# Fitting a nanobody to a Bacteroidales XRE family regulator

This site on a DNA-binding XRE family transcriptional regulator from Bacteroidales mixes small polar side chains with hydrophobic ones across helices and loops. A binder has to cover the greasy patches while replacing the hydrogen bonds that the polar groups would otherwise make with water. Every structure and effect described here was computed by a prediction model, and none was measured.

Target: MLRIKEVLKEKGKTIQLLSDEVGITYANMNNIVNEKSTPSLPTLQKIAEALQVPIVELFEPQVMPDSNVIMCPKCGTRLEIKEKE

Starting nanobody: QVQLQESGGGLVQAGDSLRLSCTTSGSVSRINEWGWFRQAPGEEREFGASITRGGRTDYADSVKGRFTISRDNAKNTVYLQMNSLKAEDTAVYYCAAYEYYEDGTYEPKEYWGQGTQVTVSS

Predicted complex (target, then binder):
Amino acid sequence: MLRIKEVLKEKGKTIQLLSDEVGITYANMNNIVNEKSTPSLPTLQKIAEALQVPIVELFEPQVMPDSNVIMCPKCGTRLEIKEKE
Amino acid sequence: QVQLQESGGGLVQAGDSLRLSCTTSGSVSRINEWGWFRQAPGEEREFGASITRGGRTDYADSVKGRFTISRDNAKNTVYLQMNSLKAEDTAVYYCAAYEYYEDGTYEPKEYWGQGTQVTVSS
């Protein structure tokens, strides 16, 4: 599950502005933000950079006891939760 | 007002090519981006491809390498070249157009055509 829509609201950005910063079309970004498609890892990284958040903030956390690792619900990539620097 | 008219659909065999057209009329100068979406029976409408007024393109993974979107400014027409068609490409194909502001201050306006049927038999 991706949190891109929530992070957009928190940062006060629109889908249009995000798409322009990332360098993809509005239609593609809108599709990603509304979870109608799974972005590639490079695209997701660019989204995180444009939103100025760590990439892990774009995922819904599935926090388990004794675990600092989450899985991307769409791509299955293992991601490690780290404390803010 | 903006109107969109799709054409070029039809019945083809797997492996064939088709070219869809979408002609835009009305307040065309306000349109910043066009797209092609498709909807198979019982499915949600799926993004296929899009192109901006400046020529930037994007594609869904399912059609990358097989479909090409292009635009002819003089004719206000957007094309979808579909090669190596598969039975799974069978759908009604919809043209979309988007009116948005460069600064992103308002929600984009969307305009849709009525669709053109593409059927790919094996």

Numbering is sequential along each chain, not by an antibody scheme. Edited residues always belong to the binder, and the starting nanobody served as the first lead.

## Ser50 to Tyr, Arg56 to Leu, Asp58 to Asn

Predicted binding was sharply reduced, and no reliable pose emerged. In CDR2, Ser50 and Asp58 had both hydrogen bonded to target Thr25, while Arg56 lay along Gly23 to Thr25. A bulky ring and a lost charge may have disrupted that polar cluster.

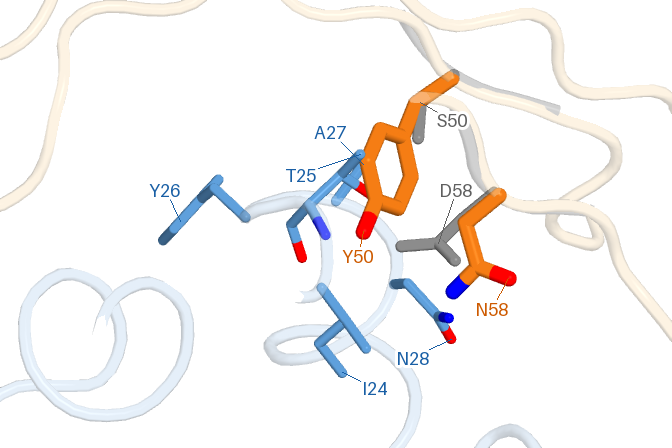
Asp58 to Asn and Ser50 to Tyr overlaid on the earlier pose near target Thr25 and Asn28, with old side chains gray, new ones orange and target residues blue. In every panel, a dashed line is a polar contact in that particular model; a bond that most other predictions lack is treated as absent in the text.

## Tyr100 to Pro, Gly104 to Ala

The modelled interface improved greatly, making this variant the current lead. In CDR3, Pro100 gave up the tyrosine's packing on target Gln16 and Tyr26, and Ala104 only grazed the surface. However, binder Glu107 now packed on target Thr14 and Ile15 and hydrogen bonded to the Ile15 backbone, suggesting that the loop had settled differently.

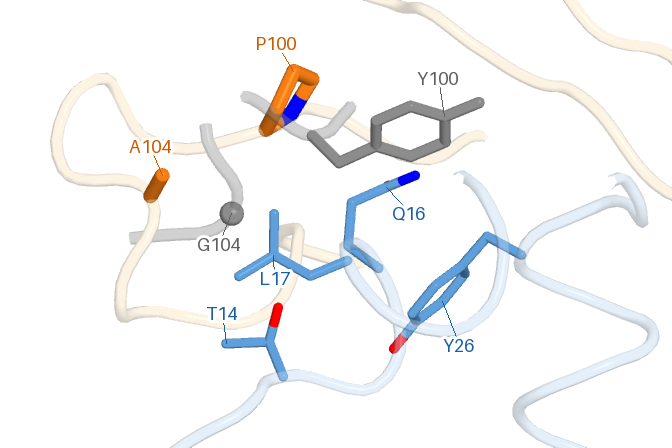
Gly104 to Ala and Tyr100 to Pro near target Thr14, Gln16, Leu17 and Tyr26.

## Arg56 to Leu, Ala104 to Gly

This variant came out ahead in the prediction and became the current lead, with Pro100 retained. Where arginine had touched target Gly23 and Ile24, Leu56 packed on Ile24 and Thr25, a natural fit for an aliphatic side chain. The restored Gly104 made a backbone hydrogen bond to target Thr14. Either edit could have supplied the gain.

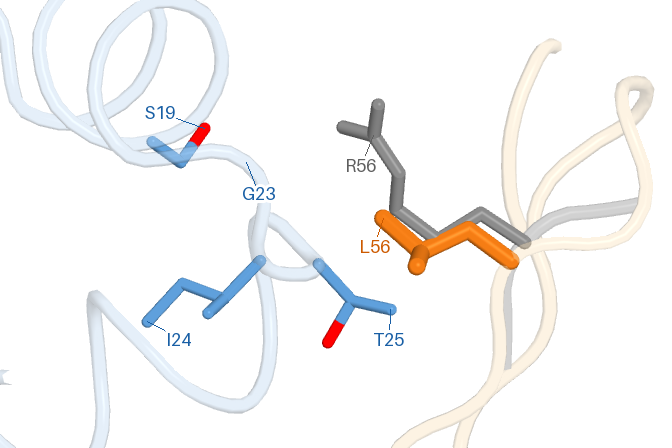
Arg56 to Leu beside target Gly23, Ile24 and Thr25.

## Leu56 to Asn, Gly104 to Asp, Thr105 to Ser

Predicted binding was reduced. Polar Asn56 lost the leucine's packing on target Ile24 and only brushed Thr25. Asp104 traded the Thr14 hydrogen bond for contact with target Leu17, a poor partner for a carboxylate. Position 105 remained peripheral.

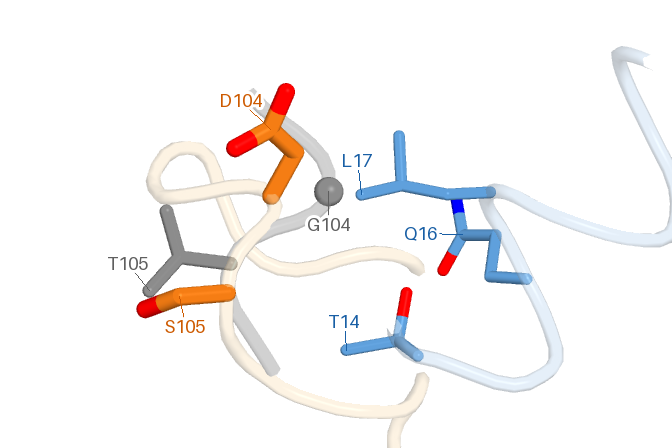
Gly104 to Asp and Thr105 to Ser near target Thr14, Gln16 and Leu17.

## Thr105 to Asn, Glu107 to Ser, Pro108 to Trp

The modelled interface deteriorated badly. Glu107 had been hydrogen bonding to the backbone of target Ile15 and Gln16, which the shorter serine no longer did. Trp108 kept the proline's packing on Gln16 and Tyr26, and Asn105 stayed marginal. New contacts from binder Tyr106 apparently could not offset the losses, which included the Gly104 hydrogen bond.

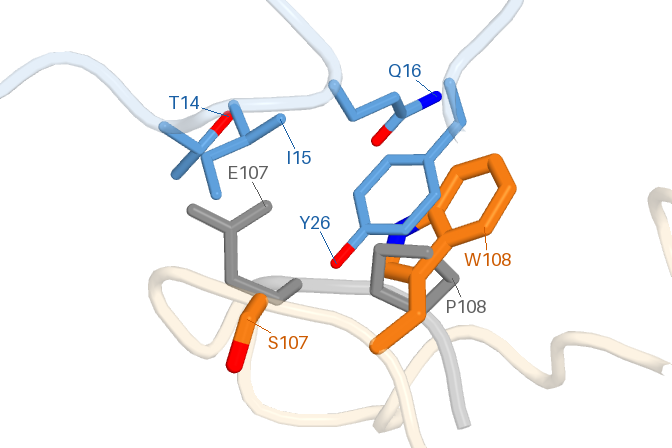
Glu107 to Ser and Pro108 to Trp near target Ile15, Gln16 and Tyr26.

## Leu56 to Ser, Pro108 to Lys

The pair was predicted to diminish binding severely. Ser56 made no lasting contact where leucine had covered target Ile24 and Thr25. Lys108 added hydrogen bonds to target Gln16 and Tyr26, but the pose shifted, costing binder Glu33 and Ser50 their packing on Thr25. Extra hydrogen bonds did not guarantee a better fit.

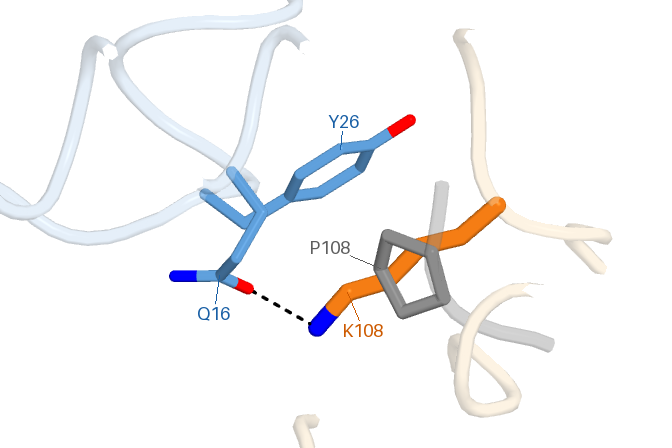
Pro108 to Lys beside target Gln16 and Tyr26.

## Asp58 to Asn, Asp103 to Glu

This variant underperformed heavily in silico and had no dependable pose. Asp103 had merely skimmed target Leu17, whereas Asp58 had hydrogen bonded to Asn28 and to both the backbone and side chain of Thr25. Asparagine removes the charge and turns one acceptor into a donor, making it the likelier cause.

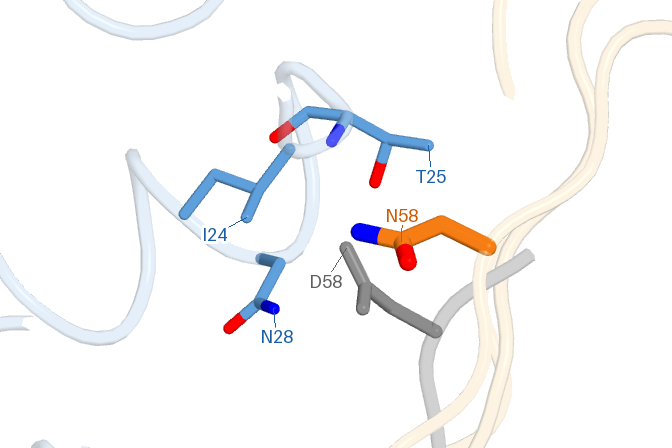
Asp58 to Asn beside target Ile24, Thr25 and Asn28.

## Asp58 to Ser, Tyr98 to Met

These edits came out behind in the prediction. Ser58 preserved the hydrogen bonds to target Thr25 and Asn28, though a neutral hydroxyl may make weaker ones. In CDR3, Met98 still touched target Tyr26 but lost the ring's contact with Ala27.

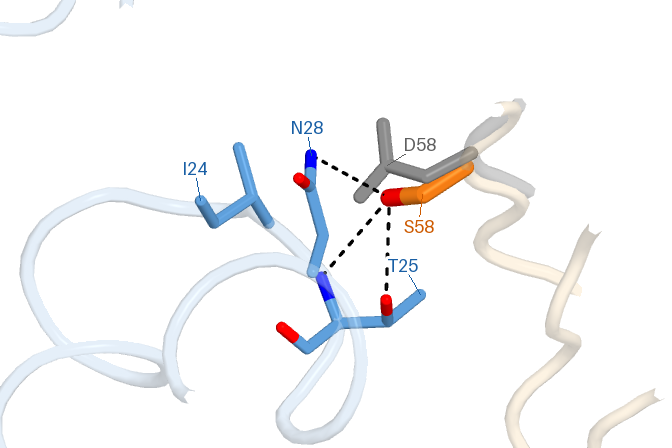
Asp58 to Ser beside target Ile24, Thr25 and Asn28.

## Leu56 to Thr, Pro108 to Ile, Glu110 to Ile

Predicted binding fell steeply, and the model could not place the nanobody with confidence. Leu56 had packed on target Ile24 and Thr25, and Pro108 on Gln16 and Tyr26, while Glu110 was peripheral. Threonine's shorter reach or the loss of proline's rigidity could be responsible.

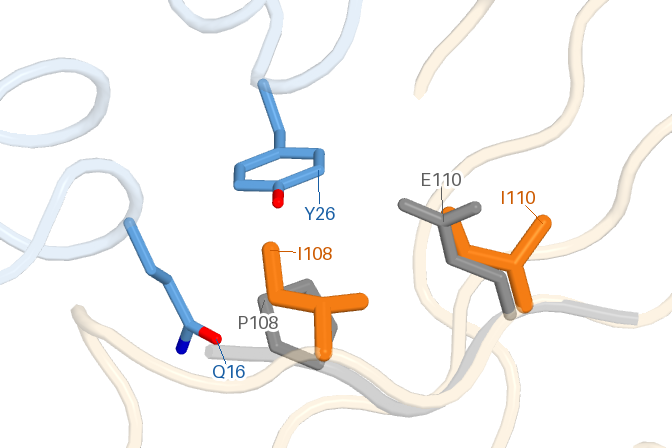
Pro108 to Ile and Glu110 to Ile overlaid on the earlier pose near target Gln16 and Tyr26.

## Glu33 to Val, Thr52 to Phe

The modelled interface deteriorated drastically, leaving no trustworthy pose. Glu33 in CDR1 had hydrogen bonded to the backbone of target Tyr26 and Ala27, which valine's side chain cannot do. Phenylalanine may also have been too large for the spot where Thr52 in CDR2 met target Thr25.

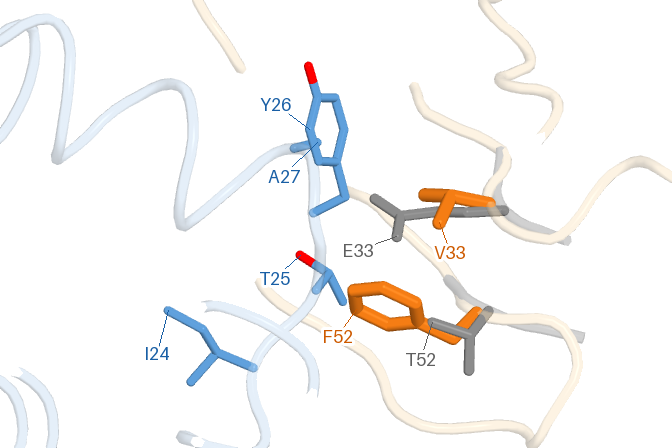
Glu33 to Val and Thr52 to Phe overlaid on the earlier pose near target Thr25, Tyr26 and Ala27.

## Ser50 to Met, Thr105 to Ser

This variant came out far behind in the prediction. Met50 packed on target Thr25 and Ala27 but lacked the serine's hydrogen bond, and Ser105 lost a faint contact with Thr14. The pose shifted, and framework Phe47 left target Ala27 and Asn31, as though the longer side chain had wedged the surfaces apart.

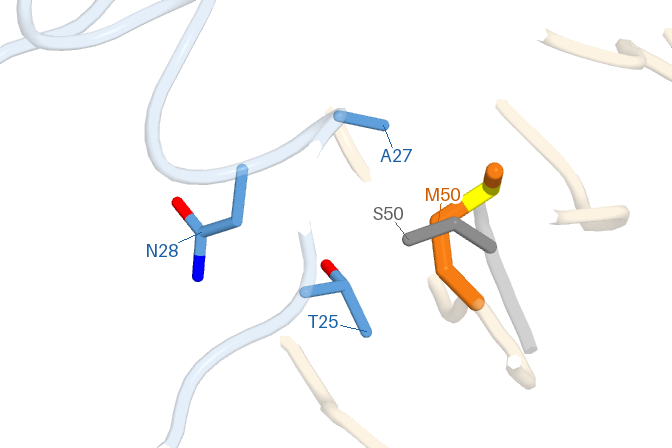
Ser50 to Met beside target Thr25, Ala27 and Asn28.

## Glu33 to Leu, Pro100 to Asp, Tyr106 to Leu

Predicted binding was greatly reduced, with no convincing pose. Pro100 and Tyr106 had only brushed the target, so suspicion fell mainly on Leu33, which could not replace the glutamate's hydrogen bonds to the Tyr26 and Ala27 backbone.

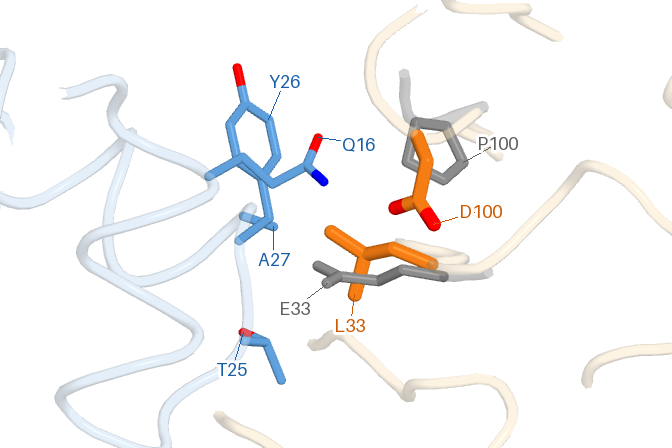
Glu33 to Leu and Pro100 to Asp overlaid on the earlier pose near target Gln16, Tyr26 and Ala27.

## Pro100 to Tyr, Thr105 to Ser

Predicted binding was essentially unchanged, so the current lead stayed. Tyr100 regained the packing on target Gln16 and Tyr26 that proline lacked, and position 105 still only grazed Thr14. Proline was evidently dispensable in this background, although the contacts did not explain why the added packing brought no gain.

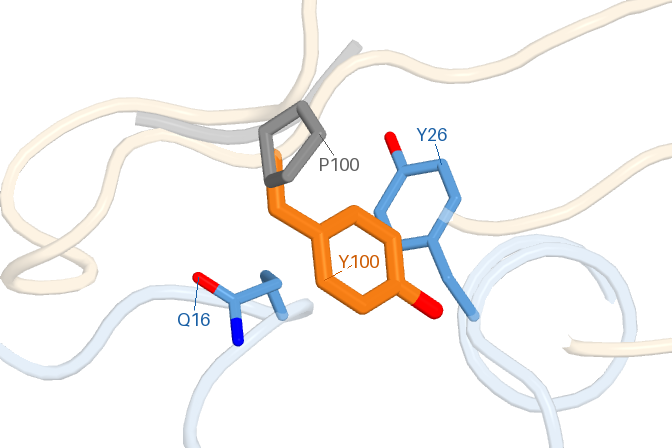
Pro100 to Tyr beside target Gln16 and Tyr26.

## Ser50 to Thr, Gly104 to Ser

The modelled interface deteriorated markedly, and the pose became uncertain. Ser50 had hydrogen bonded to target Thr25, and the Gly104 backbone to Thr14. Threonine keeps the hydroxyl, but its methyl might crowd the site, while a side chain at 104 might alter the loop's turn.

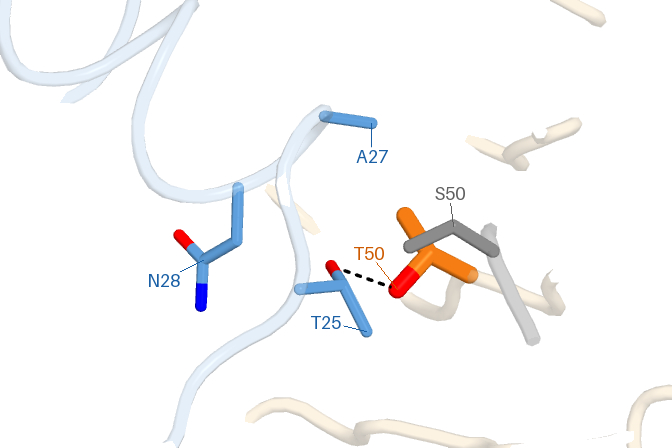
Ser50 to Thr beside target Thr25, Ala27 and Asn28.

## Glu33 to Val, Tyr106 to Thr

This variant fell far short in silico, again without a credible pose. Tyr106 had only skimmed target Thr14 and Gln16. Removing the carboxylate at 33 once more pointed to its bonds with the Tyr26 and Ala27 backbone, though that edit was never tested alone.

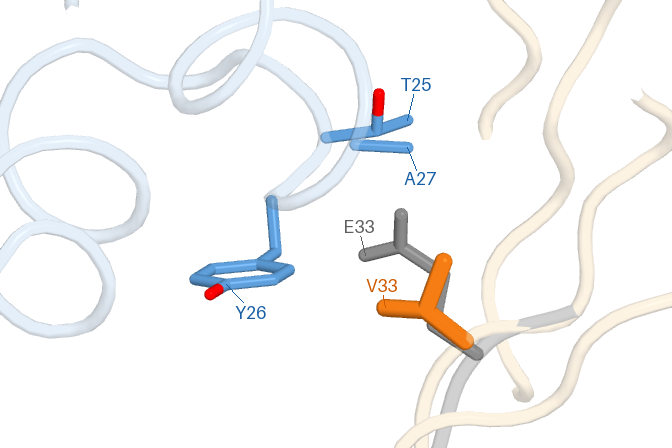
Glu33 to Val overlaid on the earlier pose near target Thr25, Tyr26 and Ala27.

## Pro100 to Phe, Tyr101 to Ser, Tyr106 to His

Together these edits were predicted to boost binding, and the variant became the current lead. Phe100 packed on target Gln16 and Tyr26. Ser101 hydrogen bonded to Gln16 through both backbone and side chain, where tyrosine had hardly made contact, and His106 stayed peripheral. Since a ring at 100 had brought no gain earlier, Ser101 was a plausible but unproven contributor.

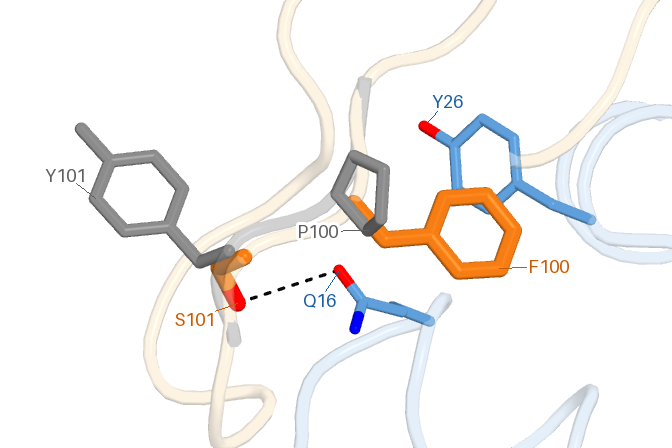
Pro100 to Phe and Tyr101 to Ser beside target Gln16 and Tyr26.

## Asp58 to Leu, Phe100 to Ile

Predicted binding dropped sharply, and no reliable pose remained. Leucine offered no side-chain partner for target Thr25 and Asn28, which Asp58 had hydrogen bonded. Isoleucine also removed the flat ring that had rested on Gln16 and Tyr26.

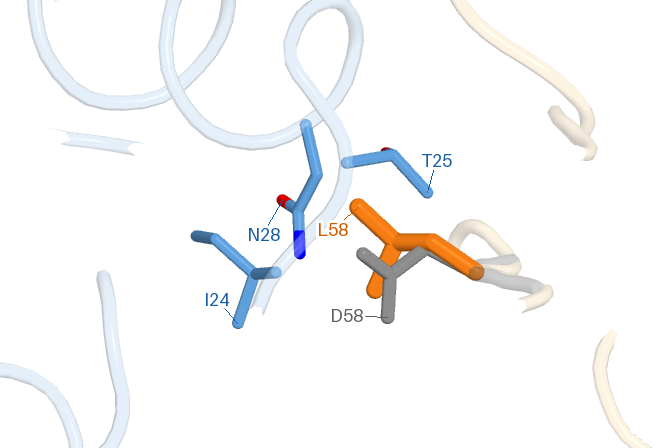
Asp58 to Leu overlaid on the earlier pose near target Ile24, Thr25 and Asn28.

## Ser50 to Arg, Ser101 to Pro

This variant underperformed severely in silico, with its placement unresolved. Arginine was probably too large for the serine's position against target Thr25. Proline has neither a hydroxyl nor a backbone NH, so it was unlikely to reproduce Ser101's hydrogen bonds to Gln16.

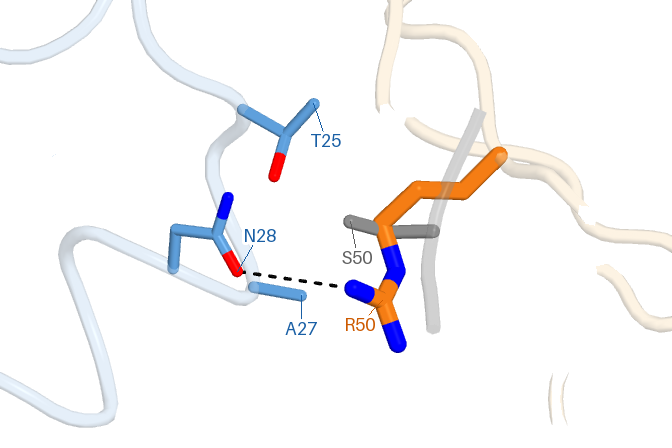
Ser50 to Arg beside target Thr25, Ala27 and Asn28.

## The final design and what this target wants

The best design overall carried Arg56 to Leu, Tyr100 to Phe, Tyr101 to Ser and Tyr106 to His. It came out far ahead of the start in the prediction, with a confidently modelled interface.

Final nanobody: QVQLQESGGGLVQAGDSLRLSCTTSGSVSRINEWGWFRQAPGEEREFGASITRGGLTDYADSVKGRFTISRDNAKNTVYLQMNSLKAEDTAVYYCAAYEFSEDGTHEPKEYWGQGTQVTVSS

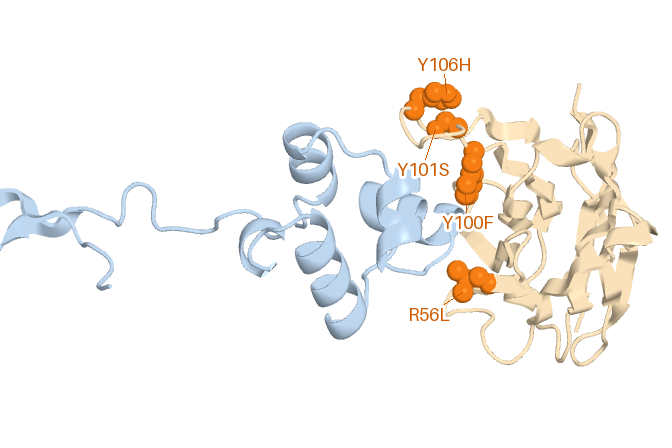
The final complex, with the target pale blue, the binder pale orange and side chains that differ from the start as orange spheres.

The predictions favored a polar core around target Thr25 to Asn28, with acidic side chains at binder positions 33 and 58 and a small serine at 50. Beside it they favored leucine at 56 over target Ile24. Framework Phe47 packed on Ala27, Asn28 and Asn31, and Glu44 formed a salt bridge with Lys36, though neither was varied.

In CDR3, the favored arrangement put Tyr98, Phe100 and Pro108 against target Tyr26, with position 100 accepting either proline or an aromatic ring. Ser101, Gly104 and Glu107 supplied hydrogen bonds along target Thr14 to Gln16.

The predictions argued against hydrophobic replacements at 33 or 58, amides at 58, anything larger than serine at 50, small polar residues at 56 and shortening Glu107. Because every variant combined edits, these preferences remain inferences, strongest where different combinations agreed.